Designing a minibinder against a DUF47 family protein from Chloroflexota

Target sequence: MKDVISDLYEKITGESTSLGKLFSKIPGIEGYMERSRRREADQLLRETIAARLEEIRLQLGNVHDELGQDIIKAIDHADSFGRVDTKLMGLIGKIKDAPQGYAGFFDAVKVKEEDLARLYAFDEQMLNHVDQIEAGVAALGKAVREDGDIAGALRELDTAVDEANRTFATRGELLSGVADY

Starting binder: DKEYGKKKYKLFKKYRKKAKKLYEKYAAKNGLFSREYRKEQRKLDKKYEKASDKLIEEHEKEEAAKQ

Here is the predicted structure of the unmutated complex.
Amino acid sequence: MKDVISDLYEKITGESTSLGKLFSKIPGIEGYMERSRRREADQLLRETIAARLEEIRLQLGNVHDELGQDIIKAIDHADSFGRVDTKLMGLIGKIKDAPQGYAGFFDAVKVKEEDLARLYAFDEQMLNHVDQIEAGVAALGKAVREDGDIAGALRELDTAVDEANRTFATRGELLSGVADY
Amino acid sequence: DKEYGKKKYKLFKKYRKKAKKLYEKYAAKNGLFSREYRKEQRKLDKKYEKASDKLIEEHEKEEAAKQ
């Protein structure tokens, strides 16, 4: 029997998924369903995403080292490379520093299944953004090694980081918009 | 522009070397989620942002002076 929250998730996002898949990616985030575990679940999500983004940022640094073997290209792309890294640094910092203070979601006795579905949709979307950023760094690395379209790869990566930042900016509203009963 | 790009590249490279060393220090002791790592990371990032902003300001002044 399909879970009501998974059905609502699909309605919201237009994409099918299962909570089993999401919970296997970040064990413990099912704790949003229980008042006493909601802060722990939020912390697990943020730590998982931040850890992955930190490793991806190391990969970006390795790509920068590879680009530096052609100093003229490295200089030509220095500004856009720095801008993308600054945006990624900012995203990681926002995720790590996100408040866990008083929000209606964390203290609500009861949370609507639709609000849970929207929060789990947010979690899955953040994981998809991380995957897209990782792919963007890999594509940039390929462009650097193969003398491909470095500027284009940087623009695509810049867009992916911007989209992740926009999604994360909705977190506060999701947590504060959750109705207590 | 070429001199500005060279300065940006060198500044970023120096920052990334420090950021990598900081990451490795805390990864080695399972401290990547510690408040200590975050504090040092924030300090390093702010120092880089400040240096980067100063470099941009100097470049803009130099370009304006050529007009």
């Amino acid at each position: 029997m399909k879970d009501v929250i998974s059905d609502l998730y699909e309605k919201i996002t237009g994409e099918s998924t299962s909570l089993g898949k999401l919970f296997s990616k970040i064990p413990g985030i099912e704790g949003y369903m229980e008042r006493s575990r909601r802060r722990e679940a939020d912390q697990l999500l943020r730590e998982t995403i931040a850890a992955r983004l930190e490793e991806i940022r190391l990969q970006l640094g390795n790509v920068h080292d590879e680009l530096g073997q052609d100093i003229i290209k490295a200089i030509d792309h220095a500004d856009s490379f720095g801008r993308v890294d600054t945006k990624l640094m900012g995203l990681i910092g926002k995720i790590k520093d996100a408040p866990q203070g008083y929000a209606g979601f964390f203290d609500a006795v009861k949370v609507k299944e639709e609000d849970l579905a929207r929060l789990y949709a947010f979690d899955e979307q953040m994981l998809n953004h991380v995957d897209q950023i990782e792919a963007g760094v890999a594509a940039l690395g390929k462009a650097v090694r193969e003398d491909g379209d470095i500027a284009g790869a940087l623009r695509e990566l810049d867009t992916a980081v911007d989209e992740a930042n926009r999604t994360f900016a909705t977190r506060g509203e999701l947590l504060s918009g959750v109705a207590d009963y | 522009d070429k001199e500005y790009g060279k300065k940006k590249y060198k500044l970023f490279k120096k920052y990334r070397k420090k950021a990598k060393k900081l990451y490795e220090k805390y990864a080695a002791k399972n401290g990547l989620f510690s408040r200590e790592y975050r504090k040092e990371q924030r300090k390093l990032d702010k120092k880089y942002e400040k240096a980067s902003d100063k470099l941009i300001e100097e470049h803009e002044k130099e370009e304006a002076a050529k007009q």

All structures and outcomes here were computed rather than measured, with each edit judged by how a prediction rated the interface.

1. The starting binder served as the first parent, the design to beat, and received G5->E and F12->R in its first helix. G5 had only grazed the target's I75 and A78, while F12 lay against its H64, F81, G82 and D85. The modelled interaction got much weaker, and both edits were dropped. E5 reached target I75, and R12 kept most of the old neighbours but lost D85. A charged side chain probably suited this partly aromatic patch less well than a flat ring, though E5 may have shared the blame.

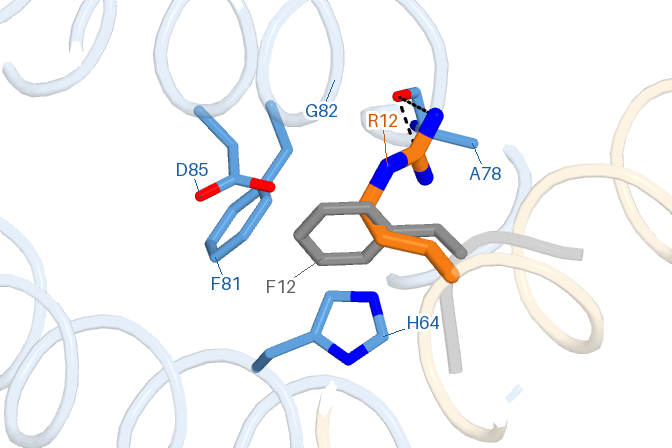
The edit F12->R beside target H64, A78, F81, G82 and D85, with the old side chain gray, the new one orange and target residues blue. In every panel, a dashed line is a polar contact in that particular model; some don't hold up in repeat predictions, and the text doesn't count them.

2. K8->R was combined with D45->N. K8 had formed a salt bridge with target D79, and D45, in the second helix, had rested against target M89. The pair was predicted to be advantageous, and this design became the parent. R8 kept the bridge and touched target A78, despite lying near the like charge of R83, while N45 stayed on M89. The binder's Y4 gained a hydrogen bond to D79, and its Y48 reached M89. Removing a charge beside methionine and offering aspartate a guanidinium group were both plausible gains, but their effects could not be separated.

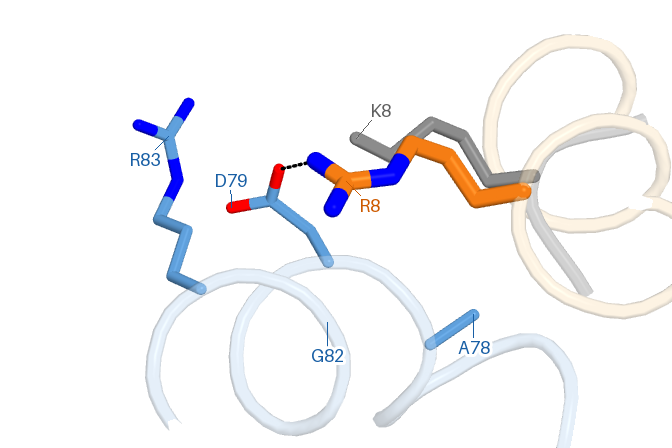
The edit K8->R with target A78, D79, G82 and R83.

3. The next edits were K13->L and E62->K. K13 had just brushed target H64, and E62, late in the second helix, had no lasting contact with the target. The calculation favored the result, which became the new parent. L13 settled against H64, and the binder's R16 gained hydrogen bonds to that histidine and to the backbone of target G61, although Y9 lost target G68 and Y48 lost M89. Leucine may have given the histidine ring a better nonpolar surface. K62 stayed clear of the interface, but an indirect contribution could not be excluded.

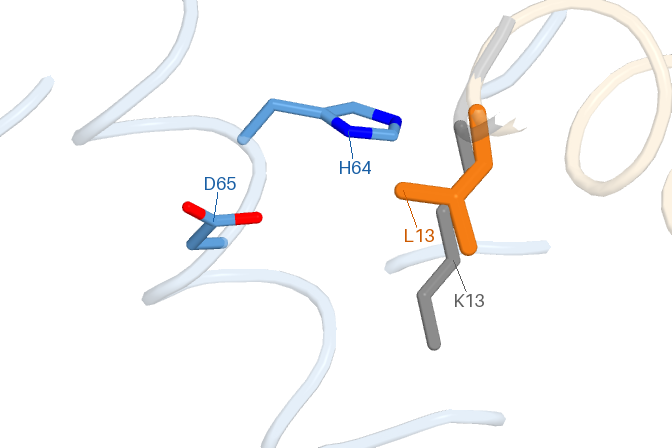
The edit K13->L near target H64 and D65.

4. Y15->L, in the first helix, replaced a tyrosine that lay against target R57 and hydrogen-bonded to it. The design ranked lower than the parent and was set aside. L15 made only glancing contact with the target's R57 and D85. Shorter and without a hydroxyl, leucine apparently could not replace the tyrosine's reach or its polar contact.

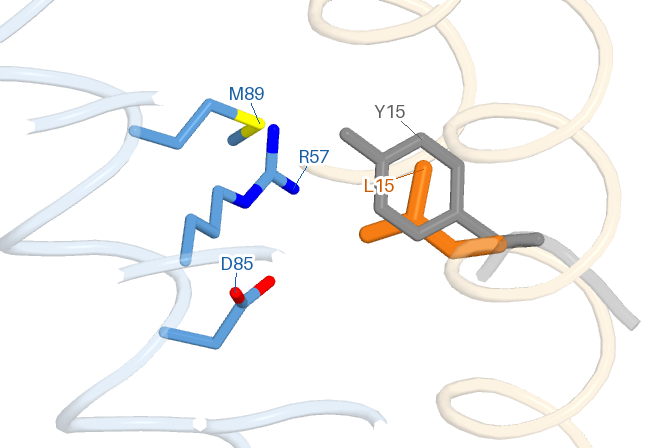
The edit Y15->L among target R57, D85 and M89.

5. F33->D changed the loop between the helices, where the phenylalanine had covered target E47 and A51. This edit was expected to hurt and was not kept. D33 lost that packing and put its negative charge near E47, while the binder's Y37 stopped leaning on target E54. Lost nonpolar surface and charge repulsion probably both contributed.

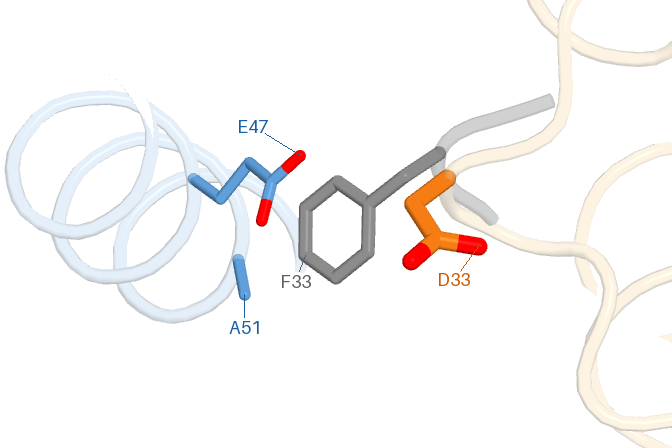
The loop edit F33->D with target E47 and A51.

6. R8->H and Y23->H were made together in the first helix. R8 had touched target A78 and bridged to D79, and Y23 had lain across target E54 and L58. The calculation strongly disfavored the pair, so the parent stood. H8 touched A78 and D79 without a salt bridge, and H23 retained only L58. The binder also lost contacts elsewhere, including the hydrogen bond from Q41 to target K96. Histidine, mostly neutral and smaller than either original residue, may have fallen short at either site.

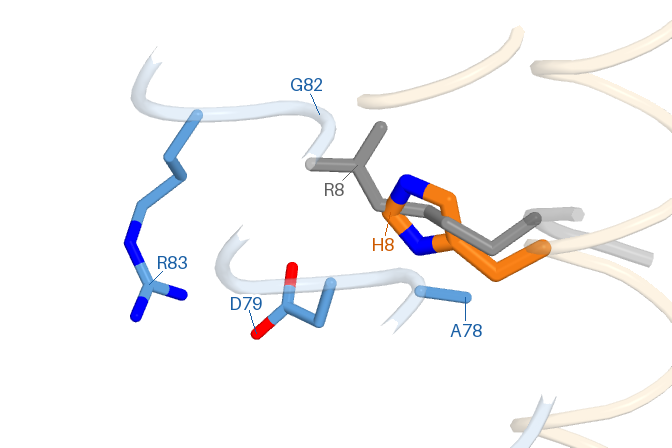
The edit R8->H facing target A78, D79, G82 and R83.

7. Y4->V was paired with N45->Q. Y4 had rested on target D79 and hydrogen-bonded to it, while N45 adjoined target M89. The design ranked far lower and was discarded. The prediction could not place the binder reliably, so no new contacts could be read. Valine could not have supplied the tyrosine's hydrogen bond, and glutamine may have crowded M89, but both explanations remained conjecture.

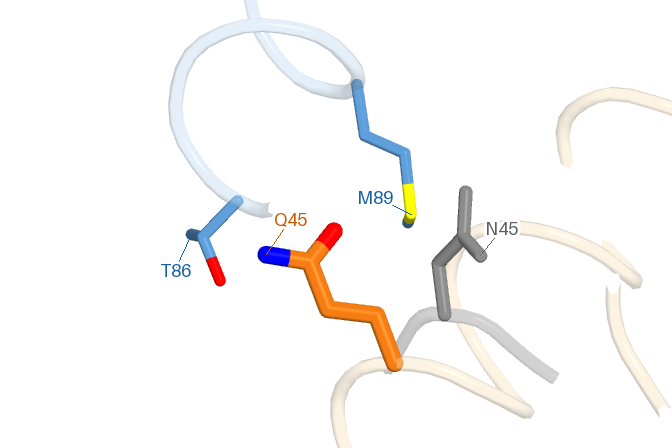
The edit N45->Q near target T86 and M89.

8. G5->R came with Y15->F. G5 had sat at the fringe of target I75 and A78, and Y15 had both packed and hydrogen-bonded with target R57. These edits were predicted to be very damaging, and neither was retained. The binding geometry was too uncertain to interpret. Phenylalanine lacked the hydroxyl, as leucine had in design 4, but a large residue at position 5 had also featured in design 1, so either edit could have been responsible.

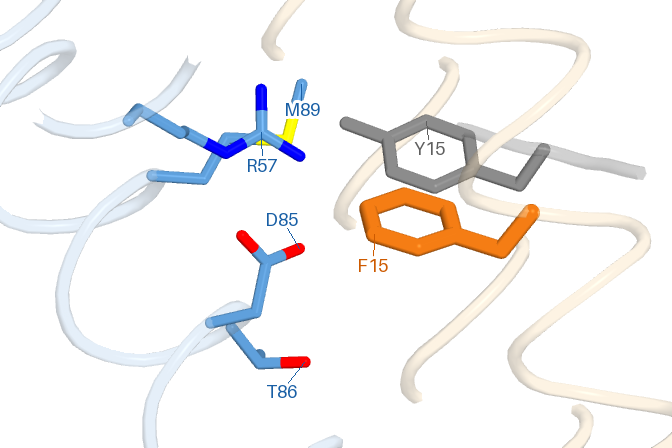
The edit Y15->F with target R57, D85, T86 and M89.

9. E49->L altered a glutamate in the second helix that lay against target M89. The modelled interaction got stronger, and the design took over as parent. L49 kept the contact, and the binder's Y15 and Y48 now joined it around M89. Since this edit stood alone, the gain belonged to it. Most likely, exchanging a carboxylate for a hydrocarbon let a small hydrophobic cluster close around the methionine.

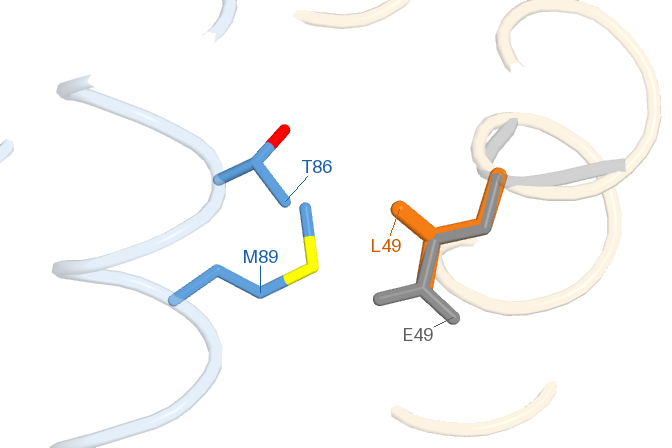
The edit E49->L beside target T86 and M89.

10. R16->Y and Q41->P touched one helix each. R16 had hydrogen-bonded to target H64 and the G61 backbone and formed a salt bridge with D65, while Q41 had hydrogen-bonded to target E54 and K96. The combination was expected to hurt badly and was rejected. No dependable arrangement of the complex emerged. Tyrosine could not have reproduced arginine's charged network, and proline tends to disrupt a helix, so either might have sufficed.

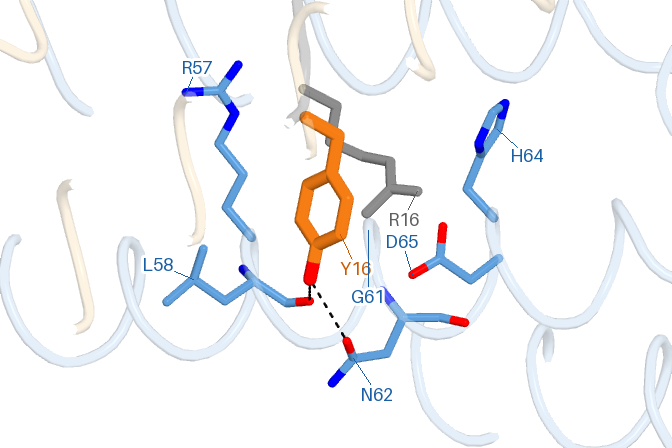
The edit R16->Y among target R57, L58, G61, N62, H64 and D65.

11. Y9->R accompanied L49->F. Y9 had nestled against the target's H64, I71 and A74, and L49 against its M89. This design ranked well below the parent, which was retained. R9 held I71 and A74 but lost H64, and the binder's R16 lost its hydrogen bonds to G61 and H64. F49 stayed on M89 and added target T86. Those losses suggested that arginine fitted the largely nonpolar site poorly, though phenylalanine's extra bulk could also have shifted the binder.

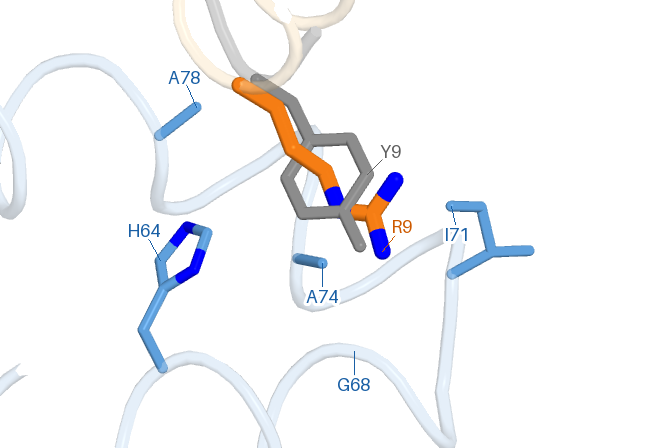
The edit Y9->R with target H64, G68, I71, A74 and A78.

12. R8->F and F12->R exchanged residue types a helical turn apart. R8 had touched target A78 and paired with D79, and F12 had covered target H64, F81 and D85. The swap was heavily disfavored by the calculation and went no further. F8 touched A78 and D79 with no charge to offer. R12 gained a salt bridge to target D85 but left F81, and the binder's R16 came away from H64. The new bridge evidently did not make up for the losses. As in design 1, arginine at position 12 came with a steep drop, though again alongside another edit.

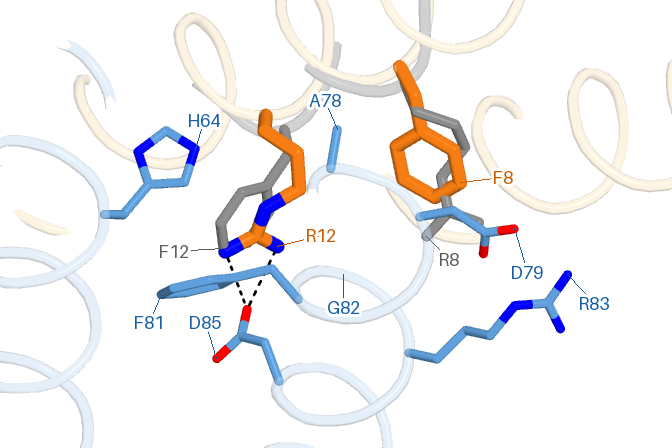
The edits F12->R and R8->F facing target H64, A78, D79, F81, G82, R83 and D85.

13. Y15->Q was tried with R38->S. Y15 had hydrogen-bonded to target R57 and lain between it and M89, while R38, in the second helix, had touched target K96 and bridged to D97. The modelled interaction weakened sharply, leaving the parent in place. Q15 hardly reached R57 or M89, S38 made a hydrogen bond to K96 but had no bridge to D97, and the binder's R16 lost H64. Polarity alone seemed not to replace the tyrosine, although the missing salt bridge may have mattered as much.

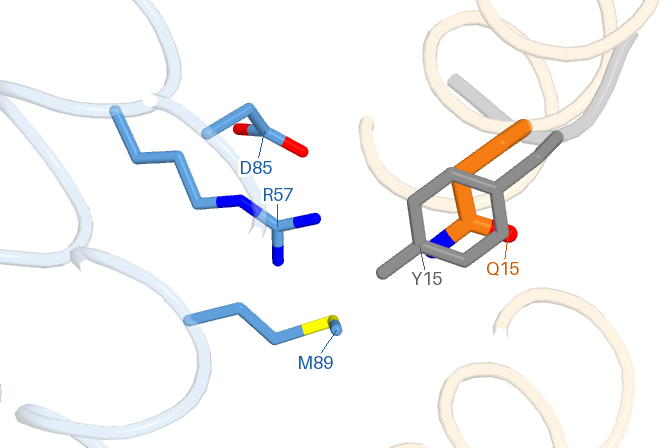
The edit Y15->Q near target R57, D85 and M89.

14. Y37->D replaced a second-helix tyrosine that leaned on target E54 and hydrogen-bonded to it. On its own, this edit was predicted to be severely damaging, and it was abandoned. The binder's position became too uncertain to assign contacts. Presumably the edit both removed a ring and hydrogen-bond donor and brought a repelling carboxylate towards E54.

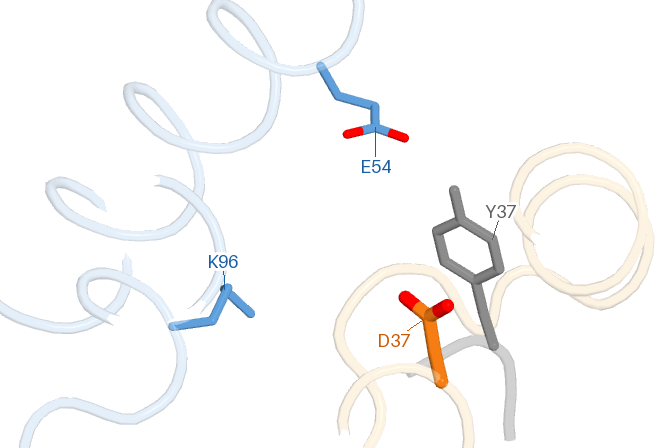
The edit Y37->D with target E54 and K96.

15. R8->M was joined by L13->K, which restored the starting lysine. R8 had contacted target A78 and formed the bridge to D79, and L13 had sat against target H64. The design ranked lower, so the parent was kept. M8 only skimmed A78 and D79, K13 only skimmed H64, and the binder's R16 lost its hold on that histidine. This fitted a preference for positive charge at position 8 and leucine at 13, without isolating either.

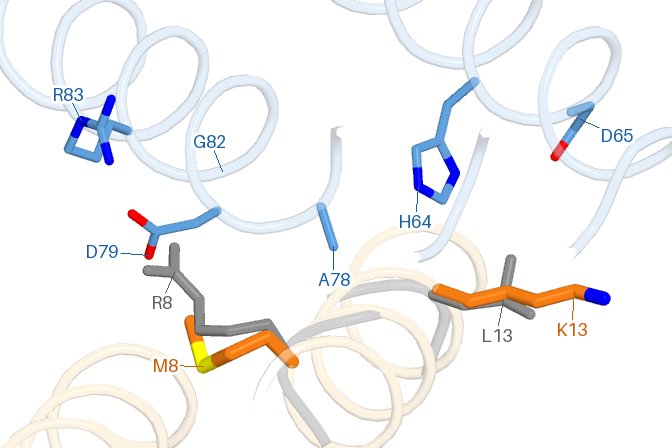
The edits R8->M and L13->K with target H64, D65, A78, D79, G82 and R83.

16. K6->R was combined with Q41->E. K6 had touched target I75, and Q41 had hydrogen-bonded to target E54 and K96. The edits were predicted to be tolerated, with essentially no change in rank, and the parent stayed. R6 kept the I75 contact. E41 formed a salt bridge with K96 but sat near the like-charged E54, against which the binder's Y37 no longer packed. Attraction and repulsion may have roughly cancelled.

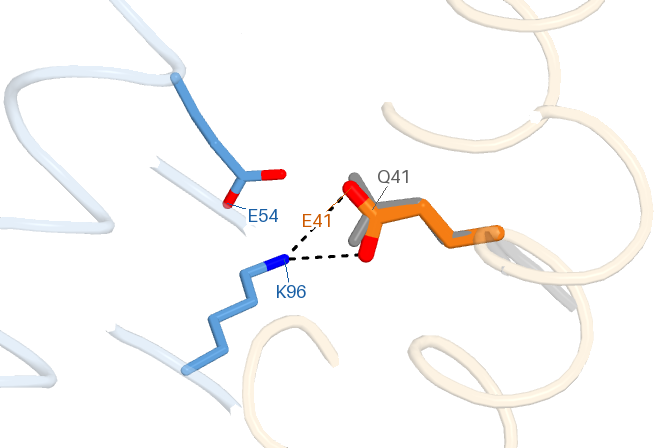
The edit Q41->E with target E54 and K96.

The best overall was design 9, carrying K8->R, K13->L, D45->N, E49->L and E62->K. It ranked far above the starting binder, and its interface was predicted with confidence.

Final binder: DKEYGKKRYKLFLKYRKKAKKLYEKYAAKNGLFSREYRKEQRKLNKKYLKASDKLIEEHEKKEAAKQ

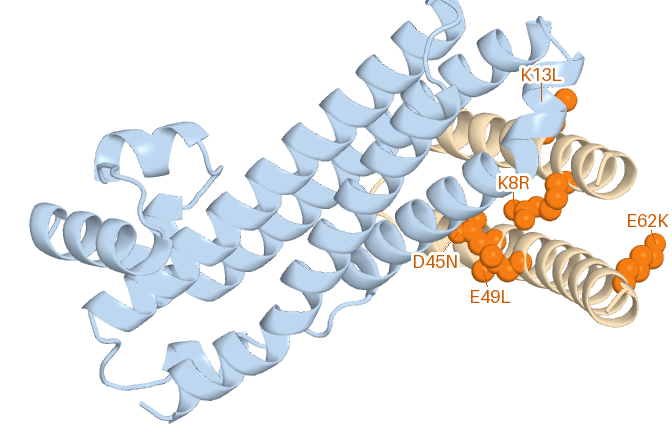
The whole final complex, with the target pale blue, the binder pale orange and side chains that differ from the start shown as orange spheres.

For this target, the predictions favored a two-helix binder with aromatic residues along the interface and polar partners for the target's charges. The clearest evidence came from single edits, which supported Y15 against target R57, F33 over target E47 and A51, Y37 donating a hydrogen bond to target E54, and leucine rather than glutamate at position 49 beside target M89.

Paired edits gave less certain support for the binder's Y9, F12 and L13 as ring or nonpolar surfaces around target H64, with R16 hydrogen-bonding alongside. They also pointed to Y4 and R8 at target D79, Y23 over target E54 and L58, R38 at target D97, and a small neutral N45 by target M89. Arginine at position 6 and glutamate at 41 were tolerated together.

The predictions argued against acids in place of the binder's F33 or Y37, which faced target glutamates, and against giving up its Y15. More tentatively, they disfavored arginine at binder positions 9 or 12, loss of the positive charge at 8, large charged residues at 5 and proline within the second helix.